Designing a nanobody against an AfsA-related hotdog domain

A tryptophan on a helix stands out at this binding site, alongside a polar loop and a strand rich in charged residues. The target is an AfsA-related hotdog domain-containing protein from Gammaproteobacteria, possibly a single domain of it, and the binder is a nanobody. Every structure and outcome here is a computed prediction, and none comes from an experiment.

Target sequence: MCSLEKFVNDKSNVNSHKKQDENILIGASEPVEHKNNLYVMPLIIDERCELMSDHQTGQHIQGMLLVEAGRQAFIAVTEEWIYSKEVGRYYVINEMAINFSNFVFPLPALIHFEFFEKDINDRRGRFKGQVRVTQNQTVCATMDVSFTVYPSSMIYKKEKDLADVAVNTALLNVVTEIQQVAHA

Starting nanobody: QVQLVETGGGLVQAGGSLRLSCAASGRTSSINSMAWFRQAPGTEREFVALIGLGGRAHYADSVKGRFVISRDNDKNMAYLQMNSLKSEDTAIYYCGAEPNTGRYSGSYIDMIAYWGQGTQVTVSS

Co-folded model of the target and the binder:
């Protein structure tokens, strides 16, 4: 359905594939009234979620699950509210820093995403913003992010070119190493 | 270096409809959102509607359900279809454009860097 699954797969070299609804941790986002840069959505924890099945903390939500929910939030908001759904996009996280200030319990909670900066052109969009997780009107986690959004067709070609260079460099290094050993 | 020109204002009876147009020219590749604001005598300029580059619209509560904003990116045009007009809709309507770079503002008006000259809309009872 959305680039979230594609982006997660692109960011992970782990064997996990997230095609199932239980791995979606956020509900639909809505703009905050009178704000042009702030969006709110519910945090949704499905007990079938892979991150929840590995839960090892007591009665509160694992911090890494909040990180994943935050990642889903800034991607989904950007896809829904900034860009047209007609073009596939690839997300690159440039920086991400999270601070946990209060426990989040498995009770109703909200995620806010606020855009701070933009730099958009025909080749890519760059953004800075902040995810905040709140429960009972208390801020429980804050995640500062910077990320870059590319058309998928552009980044696919660039990744292929970079992969070809990396393979050729690796092959050259192996040949050089073999030659050095043979002549040593 | 972006110029905005509004057209389509005029006199209309309450309950009627009117369509405003905004033509952007100049360095239109530097435009992100386009928006409509309005100002009645003795008041501050207020937000009416905004449409992002991707086509998502935001509305002030006072016009939600009655006004529809749209844009044609190929023609660098924005439109405001105003239906079920009321006397309190009487104002000068301004087209505005947000640049594609910079900080996001906490308010709709502060994000606008380019303004048109405005077009008068008068709703008679």
């Amino acid at each position: 359905m959305c680039s979230l699954e594609k982006f997660v797969n692109d960011k992970s070299n782990v064997n996990s594939h997230k095609k199932q609804d239980e791995n979606i941790l956020i509900g639909a986002s809505e703009p905050v009234e009178h704000k042009n840069n702030l969006y709110v959505m519910p945090l949704i924890i499905d007990e079938r979620c892979e991150l929840m099945s590995d839960h090892q903390t007591g009665q509160h939500i694992q911090g890494m699950l909040l990180v994943e929910a935050g990642r889903q939030a800034f991607i989904a908001v950007t896809e829904e509210w900034i860009y047209s759904k007609e073009v596939g996009r690839y997300y690159v996280i440039n920086e991400m820093a999270i601070n946990f200030s209060n426990f989040v319990f498995p009770l109703p909670a909200l995620i806010h995403f606020e855009f701070f900066e933009k730099d958009i052109n025909d080749r890519r969009g760059r953004f800075k913003g902040q995810v905040r997780v709140t429960q009972n009107q208390t801020v429980c986690a804050t995640m500062d992010v910077s990320f870059t959004v590319y058309p998928s067709s552009m980044i696919y070609k660039k990744e292929k070119d970079l992969a070809d260079v990396a393979v050729n460099t690796a092959l050259l290094n192996v040949v050089t190493e073999i030659q050095q050993v043979a002549h040593a | 270096q972006v110029q905005l020109v509004e057209t389509g204002g005029g006199l209309v009876q309450a309950g009627g409809s009117l369509r405003l147009s905004c033509a952007a020219s100049g360095r239109t590749s530097s435009i992100n959102s386009m928006a409509w604001f309005r100002q009645a005598p003795g008041t501050e300029r207020e937000f009416v509607a905004l449409i992002g580059l991707g086509g998502r619209a935001h509305y002030a509560d006072s016009v939600k359900g009655r006004f529809v904003i749209s844009r044609d990116n190929d023609k660098n045009m924005a439109y405001l279809q105003m239906n079920s007009l009321k006397s309190e809709d009487t104002a000068i309507y301004y087209c505005g454009a947000e640049p594609n770079t910079g900080r996001y503002s906490g308010s709709y008006i502060d994000m606008i860097a380019y303004w048109g000259q405005g077009t008068q809309v008068t709703v008679s009872s």

Numbering runs sequentially along each chain and follows no antibody scheme. CDR1, CDR2 and CDR3 are the nanobody's variable loops. Every replacement is in the nanobody, and each mutant is built on and compared with the baseline, the best design so far.

What happens with P99G+S107G, where two CDR3 residues that graze target K118 and N36, respectively, become glycine? Predicted affinity falls, and the starting design remains the baseline. Each glycine hydrogen-bonds to its target neighbour through the backbone, but binder G54 loses a hydrogen bond to target I82, and binder N100 loses one to target I120. The added flexibility may cost more than the new bonds return.

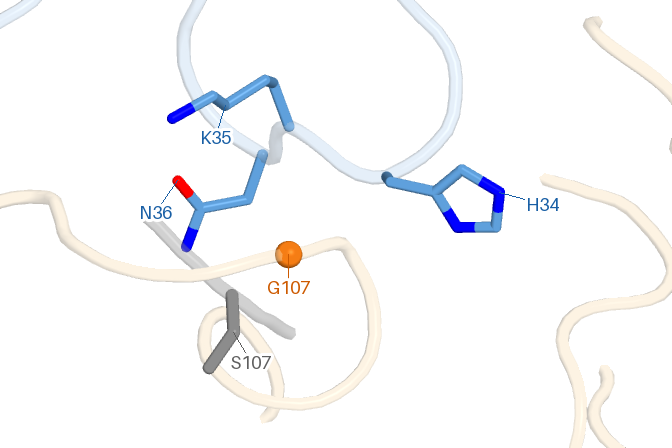
S107G beside target H34, K35 and N36, with the old side chain in gray, the new residue in orange and the target in blue. Dashes in these pictures mark polar contacts in a single prediction; the text follows the consensus of the predictions, so the two can differ.

Binder Y104 in CDR3 lies against target N37 and F115 through K118, pairing its backbone with F116, while binder G106 skims the target's H34 to N37 loop. How does Y104V+G106E fare? Computed binding goes down sharply, and the mutant cannot be placed reliably on the target. Losing the broad aromatic contact is a likely cause, although the new glutamate could also crowd the loop.

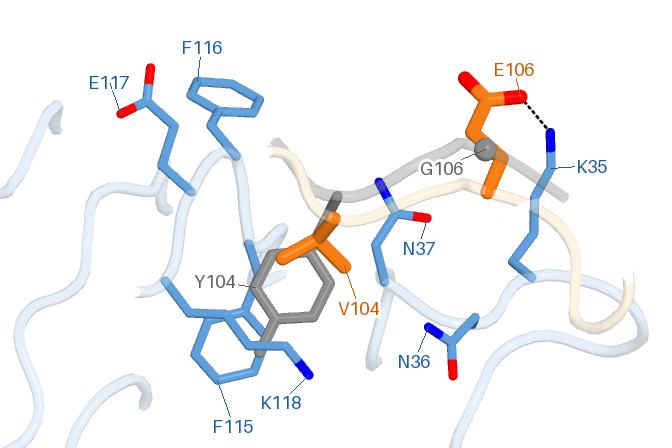
Y104V+G106E with target K35 to N37 and F115 to K118.

What does G54A+Y108E do, given that CDR2 G54 shares a backbone hydrogen bond with target I82, and CDR3 Y108 covers target H34 to N36 and bonds to the K35 backbone? The pair is predicted to be severely damaging. No dependable binding arrangement emerges, so the contacts cannot show which replacement is responsible.

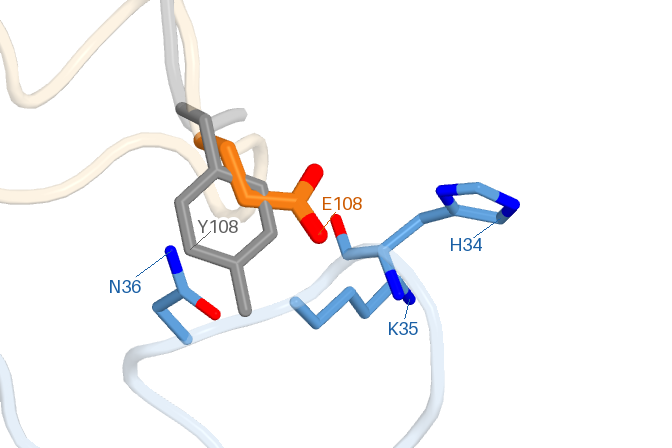
Y108E near target H34, K35 and N36.

In CDR3, N100 hydrogen-bonds to the backbone of target I120, and M111 rests against target N36. What follows from N100S+M111Q? Predicted affinity rises, and this mutant becomes the baseline. Serine keeps the bonds to I120 and also fits against it, while glutamine hydrogen-bonds to N36. Binder Y108 loses its hold on target H34 and K35. A polar partner plausibly suits N36 better than methionine does, but either replacement could account for the gain.

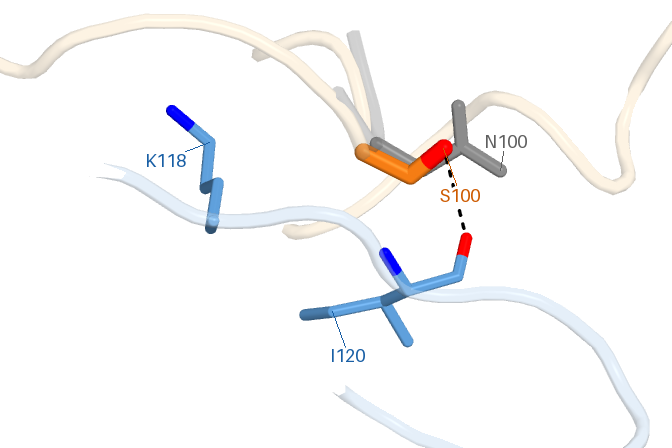
N100S with target K118 and I120.

CDR2 R56 lies along target E80 and W81 and forms a salt bridge with E80. What is the effect of reversing its charge with R56E? Computed binding drops steeply. The glutamate still reaches W81, but the salt bridge is gone. An acid next to E80 probably turns attraction into repulsion.

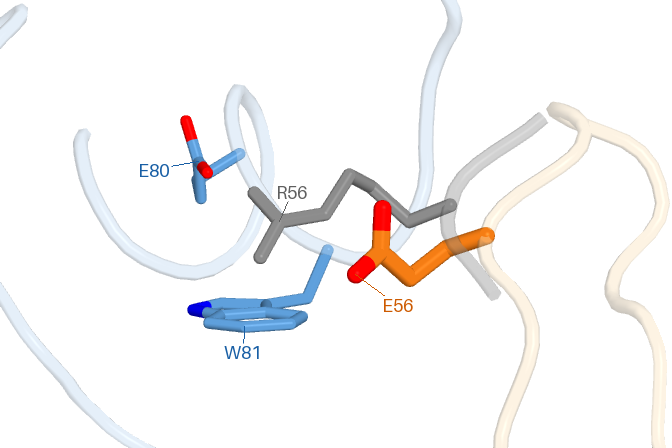
R56E beside target E80 and W81.

Binder Y108 now leans on target N36, which also hydrogen-bonds with binder Q111. How does Y108E+Q111N compare? It is predicted to be damaging. The glutamate touches target H34 and N36, and the shorter asparagine keeps a hydrogen bond to N36, so the contacts offer no clear explanation.

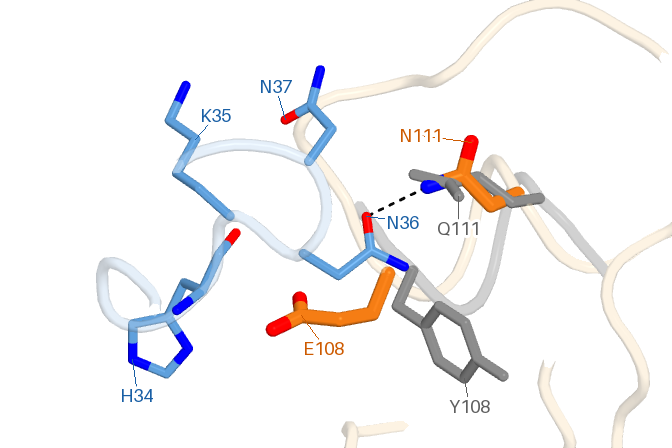
Y108E+Q111N along target H34 to N37.

What if G54L alone adds a bulky side chain to the CDR2 glycine whose backbone bonds to target I82? Predicted affinity falls a long way, and no trustworthy complex is found. The earlier mutant containing G54A behaved similarly. This position may lack room for a side chain, or may need a backbone shape that glycine adopts most easily.

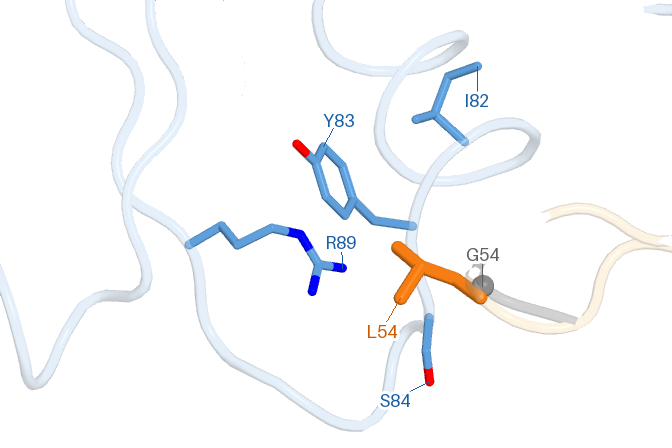
G54L laid onto the baseline's pose, with target I82, Y83, S84 and R89.

CDR3 E98 sits against target K118 and forms a salt bridge with it. Where does E98S lead? Computed binding goes down markedly. Serine only brushes target N36, and the nanobody shifts, separating binder H58 from target W81 and binder Y104 from target F115. The charge pair appears to help hold the whole nanobody in position.

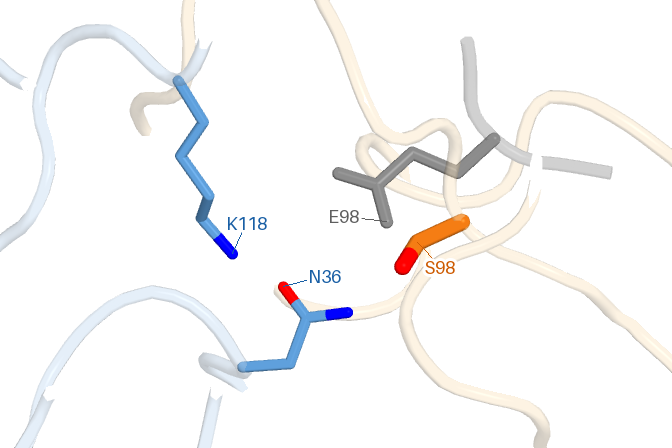
E98S with target N36 and K118.

What comes of R56M+P99D, which changes the arginine at target E80 and W81 and the proline at the edge of target K118? The combination is predicted to be highly damaging, with no credible placement on the target. Methionine cannot form the E80 salt bridge, which fits the R56E result, but replacing the proline may also disturb CDR3.

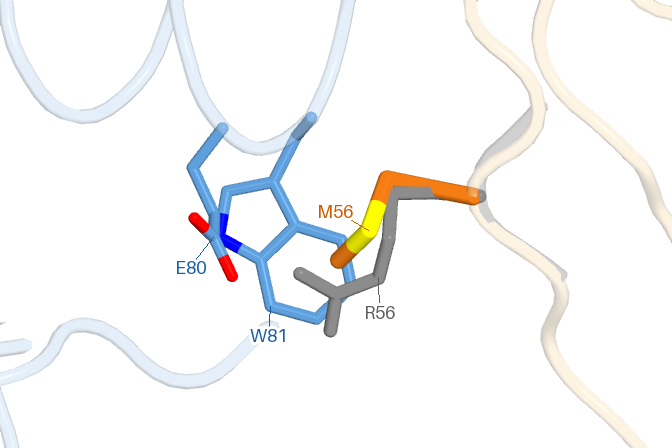
R56M laid onto the baseline's pose, with target E80 and W81.

How does the design respond to Y108P, where the tyrosine resting on target N36 becomes proline? Computed binding goes up, and the replacement is carried forward. Proline itself makes only glancing contact with target H34. Elsewhere, binder S33 gains a hydrogen bond to target N36, binder H58 meets the same residue, and binder R56 bonds to the target's E80 backbone. Proline may stiffen CDR3 or free space that lets the other loops settle closer.

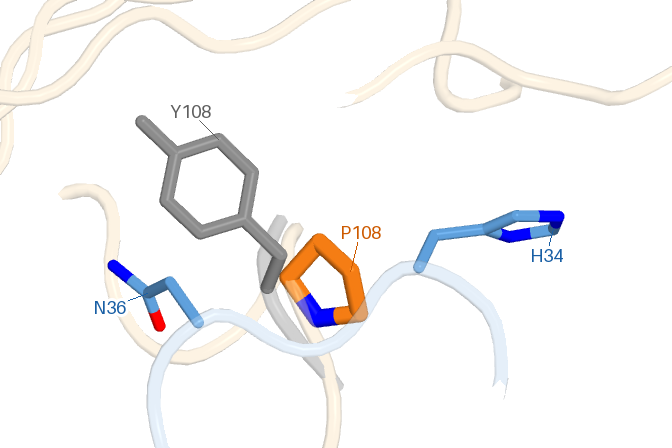
Y108P near target H34 and N36.

Y104E+P108Y puts an acid in place of the tyrosine spanning target N37 and F115 to K118, and restores tyrosine where proline grazes target H34. What is the result? Predicted affinity falls drastically, and the binding arrangement becomes uncertain. Earlier baselines accommodate Y108, so suspicion rests mainly on Y104E, which removes the ring and brings negative charge near target E117.

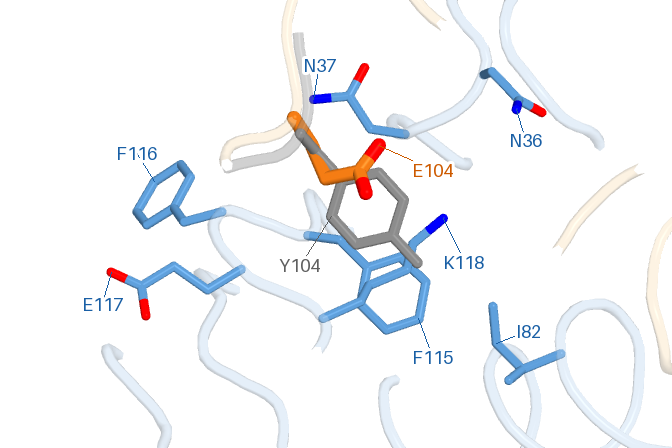
Y104E with target N36, N37, I82 and F115 to K118.

Binder E98 now hydrogen-bonds to target N36 as well as pairing with K118, and the backbone of CDR3 R103 bonds to K118. What do the charge-preserving replacements E98D+R103K bring? They are predicted to be advantageous, and both enter the baseline. Aspartate keeps the salt bridge and sits against N36, while lysine contacts target E117. At the target's helix, binder N32 bonds to the I82 backbone as binder G54 lets go, and binder L50 and L53 meet W81 and Y83. The shorter side chains may allow a better overall fit, though their contributions cannot be separated.

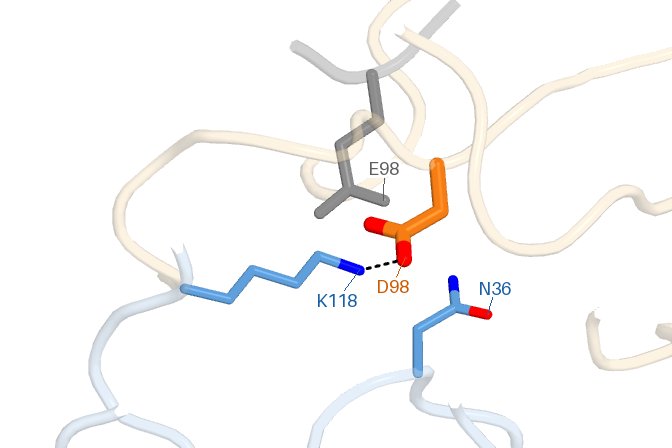
E98D with target N36 and K118.

CDR1 S33 hydrogen-bonds to target N36, and CDR3 G106 just reaches target K35. What happens with S33D+G106L? Computed binding drops heavily. Aspartate loses the hydrogen bond, leucine finds only faint contacts with target K35, N37 and E114, and the contacts just gained by binder N32, L50 and L53 disappear. Added charge or bulk at these small residues may push the nanobody out of its fit.

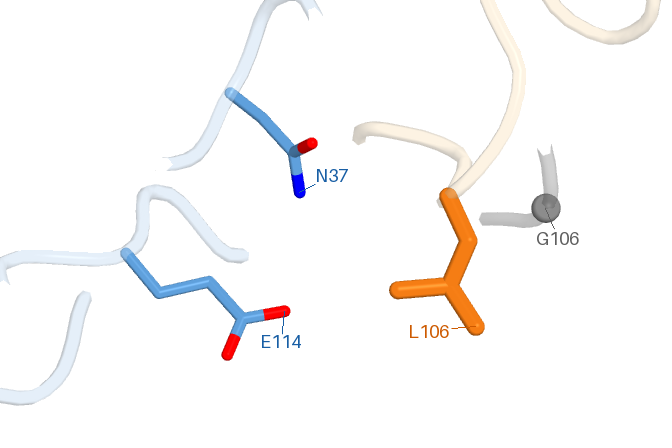
G106L near target N37 and E114.

CDR2 Y59 lightly touches target H34, while binder Q111 now lies against target K35 and hydrogen-bonds to N37 and the N36 backbone. How does Y59V+Q111R turn out? It is predicted to be strongly damaging. Arginine touches N36 and N37 without those hydrogen bonds and brings positive charge close to target K118. Binder R56 also loses a salt bridge it has acquired with target E30. Repulsion and lost bonds are plausible causes, although Y59V may contribute.

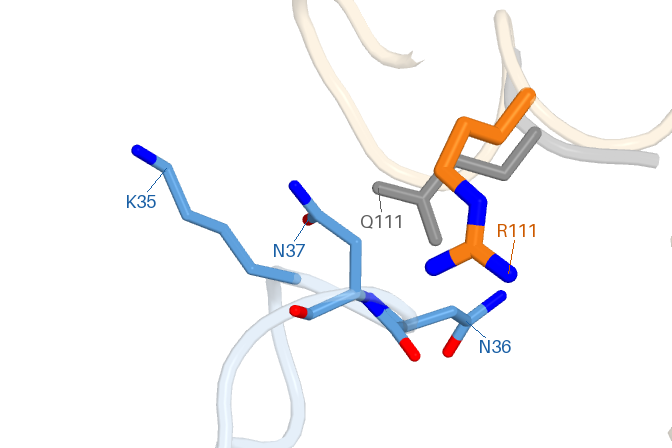
Q111R beside target K35, N36 and N37.

What about Q111T alone, which offers the same K35 to N37 stretch a smaller, neutral side chain? Predicted affinity falls substantially. Threonine contacts and hydrogen-bonds to N36 but no longer engages K35 or N37. Binder S33 also loses its bond to N36, and binder L50 leaves target W81. Glutamine's reach seems to matter along with its polarity, which also fits the mutant containing Q111N.

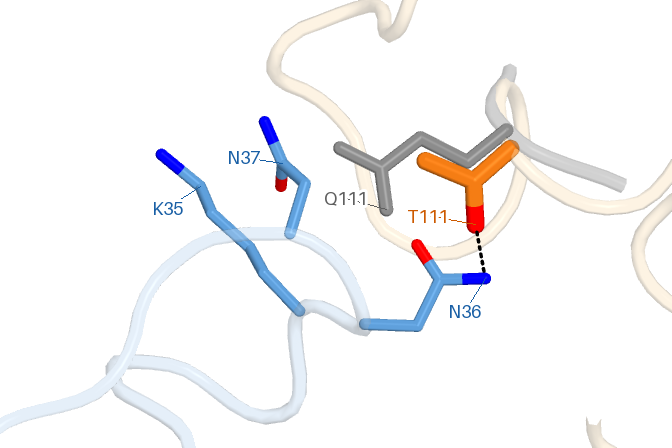
Q111T beside target K35, N36 and N37.

Binder K103 lies against target E117. What does K103M, similar in length but uncharged, do? Computed binding goes down. Methionine keeps the contact, so the loss probably reflects missing attraction to this acidic part of the strand, even though lysine forms no direct salt bridge.

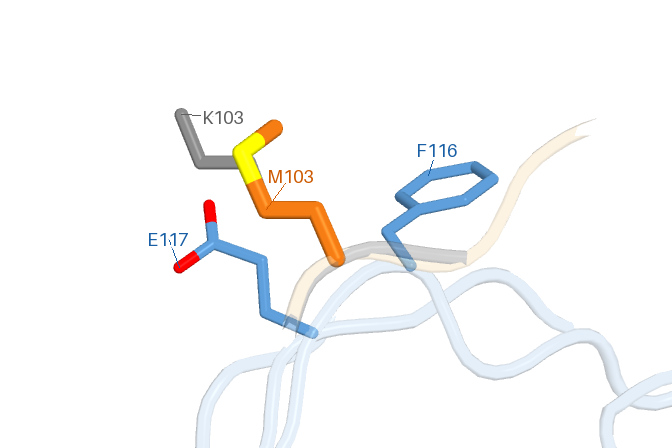
K103M with target F116 and E117.

CDR2 L50 nestles against target W81. How does the polar replacement L50Q fare? Predicted affinity falls sharply. Glutamine leaves W81 and only skims target H34 and N36, while binder N32 and L53 lose their contacts with target I82 and Y83. A hydrophobic partner for the tryptophan likely steadies this whole side of the interface.

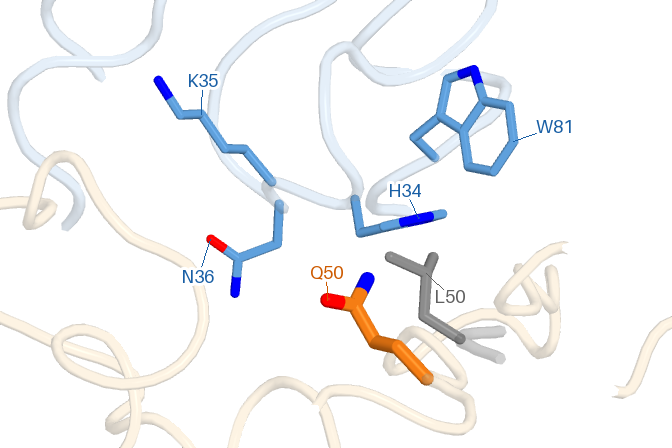
L50Q with target H34, K35, N36 and W81.

The best design overall carries E98D+N100S+R103K+Y108P+M111Q. Its computed binding is far better than that of the starting nanobody, and its interface is predicted with confidence.

Final nanobody: QVQLVETGGGLVQAGGSLRLSCAASGRTSSINSMAWFRQAPGTEREFVALIGLGGRAHYADSVKGRFVISRDNDKNMAYLQMNSLKSEDTAIYYCGADPSTGKYSGSPIDQIAYWGQGTQVTVSS

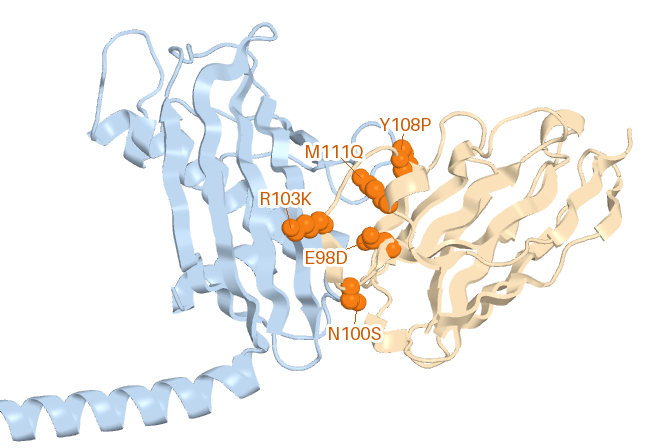
The whole final complex, with the target in pale blue, the nanobody in pale orange and side chains that differ from the start as orange spheres.

Along the target's F115 to I120 strand, the predictions favor backbone pairing through binder S100, G102 and Y104, supported by complementary side chains. That means an acid at binder position 98 for target K118, a positive residue at 103 beside target E117, and probably an aromatic ring at 104, although that ring is only ever replaced alongside another residue.

Around target W81, they favor hydrophobic leucine at binder position 50 and arginine at 56, which rests on the tryptophan and pairs with target E30 and E80. Binder H58, L53 and N32 add contacts here but are untested. At the target's H34 to N37 loop, they favor the long, neutral amide of glutamine at binder position 111 and proline at 108, with serine at 33 supplying a hydrogen bond to target N36.

The predictions argue against bulk at binder position 54, an acid at 56, a polar replacement at 50, loss of charge at 98 or 103, and a shorter side chain at 111. Paired replacements also suggest, less firmly, keeping binder P99 and G106 and avoiding positive charge at 111, close to target K118.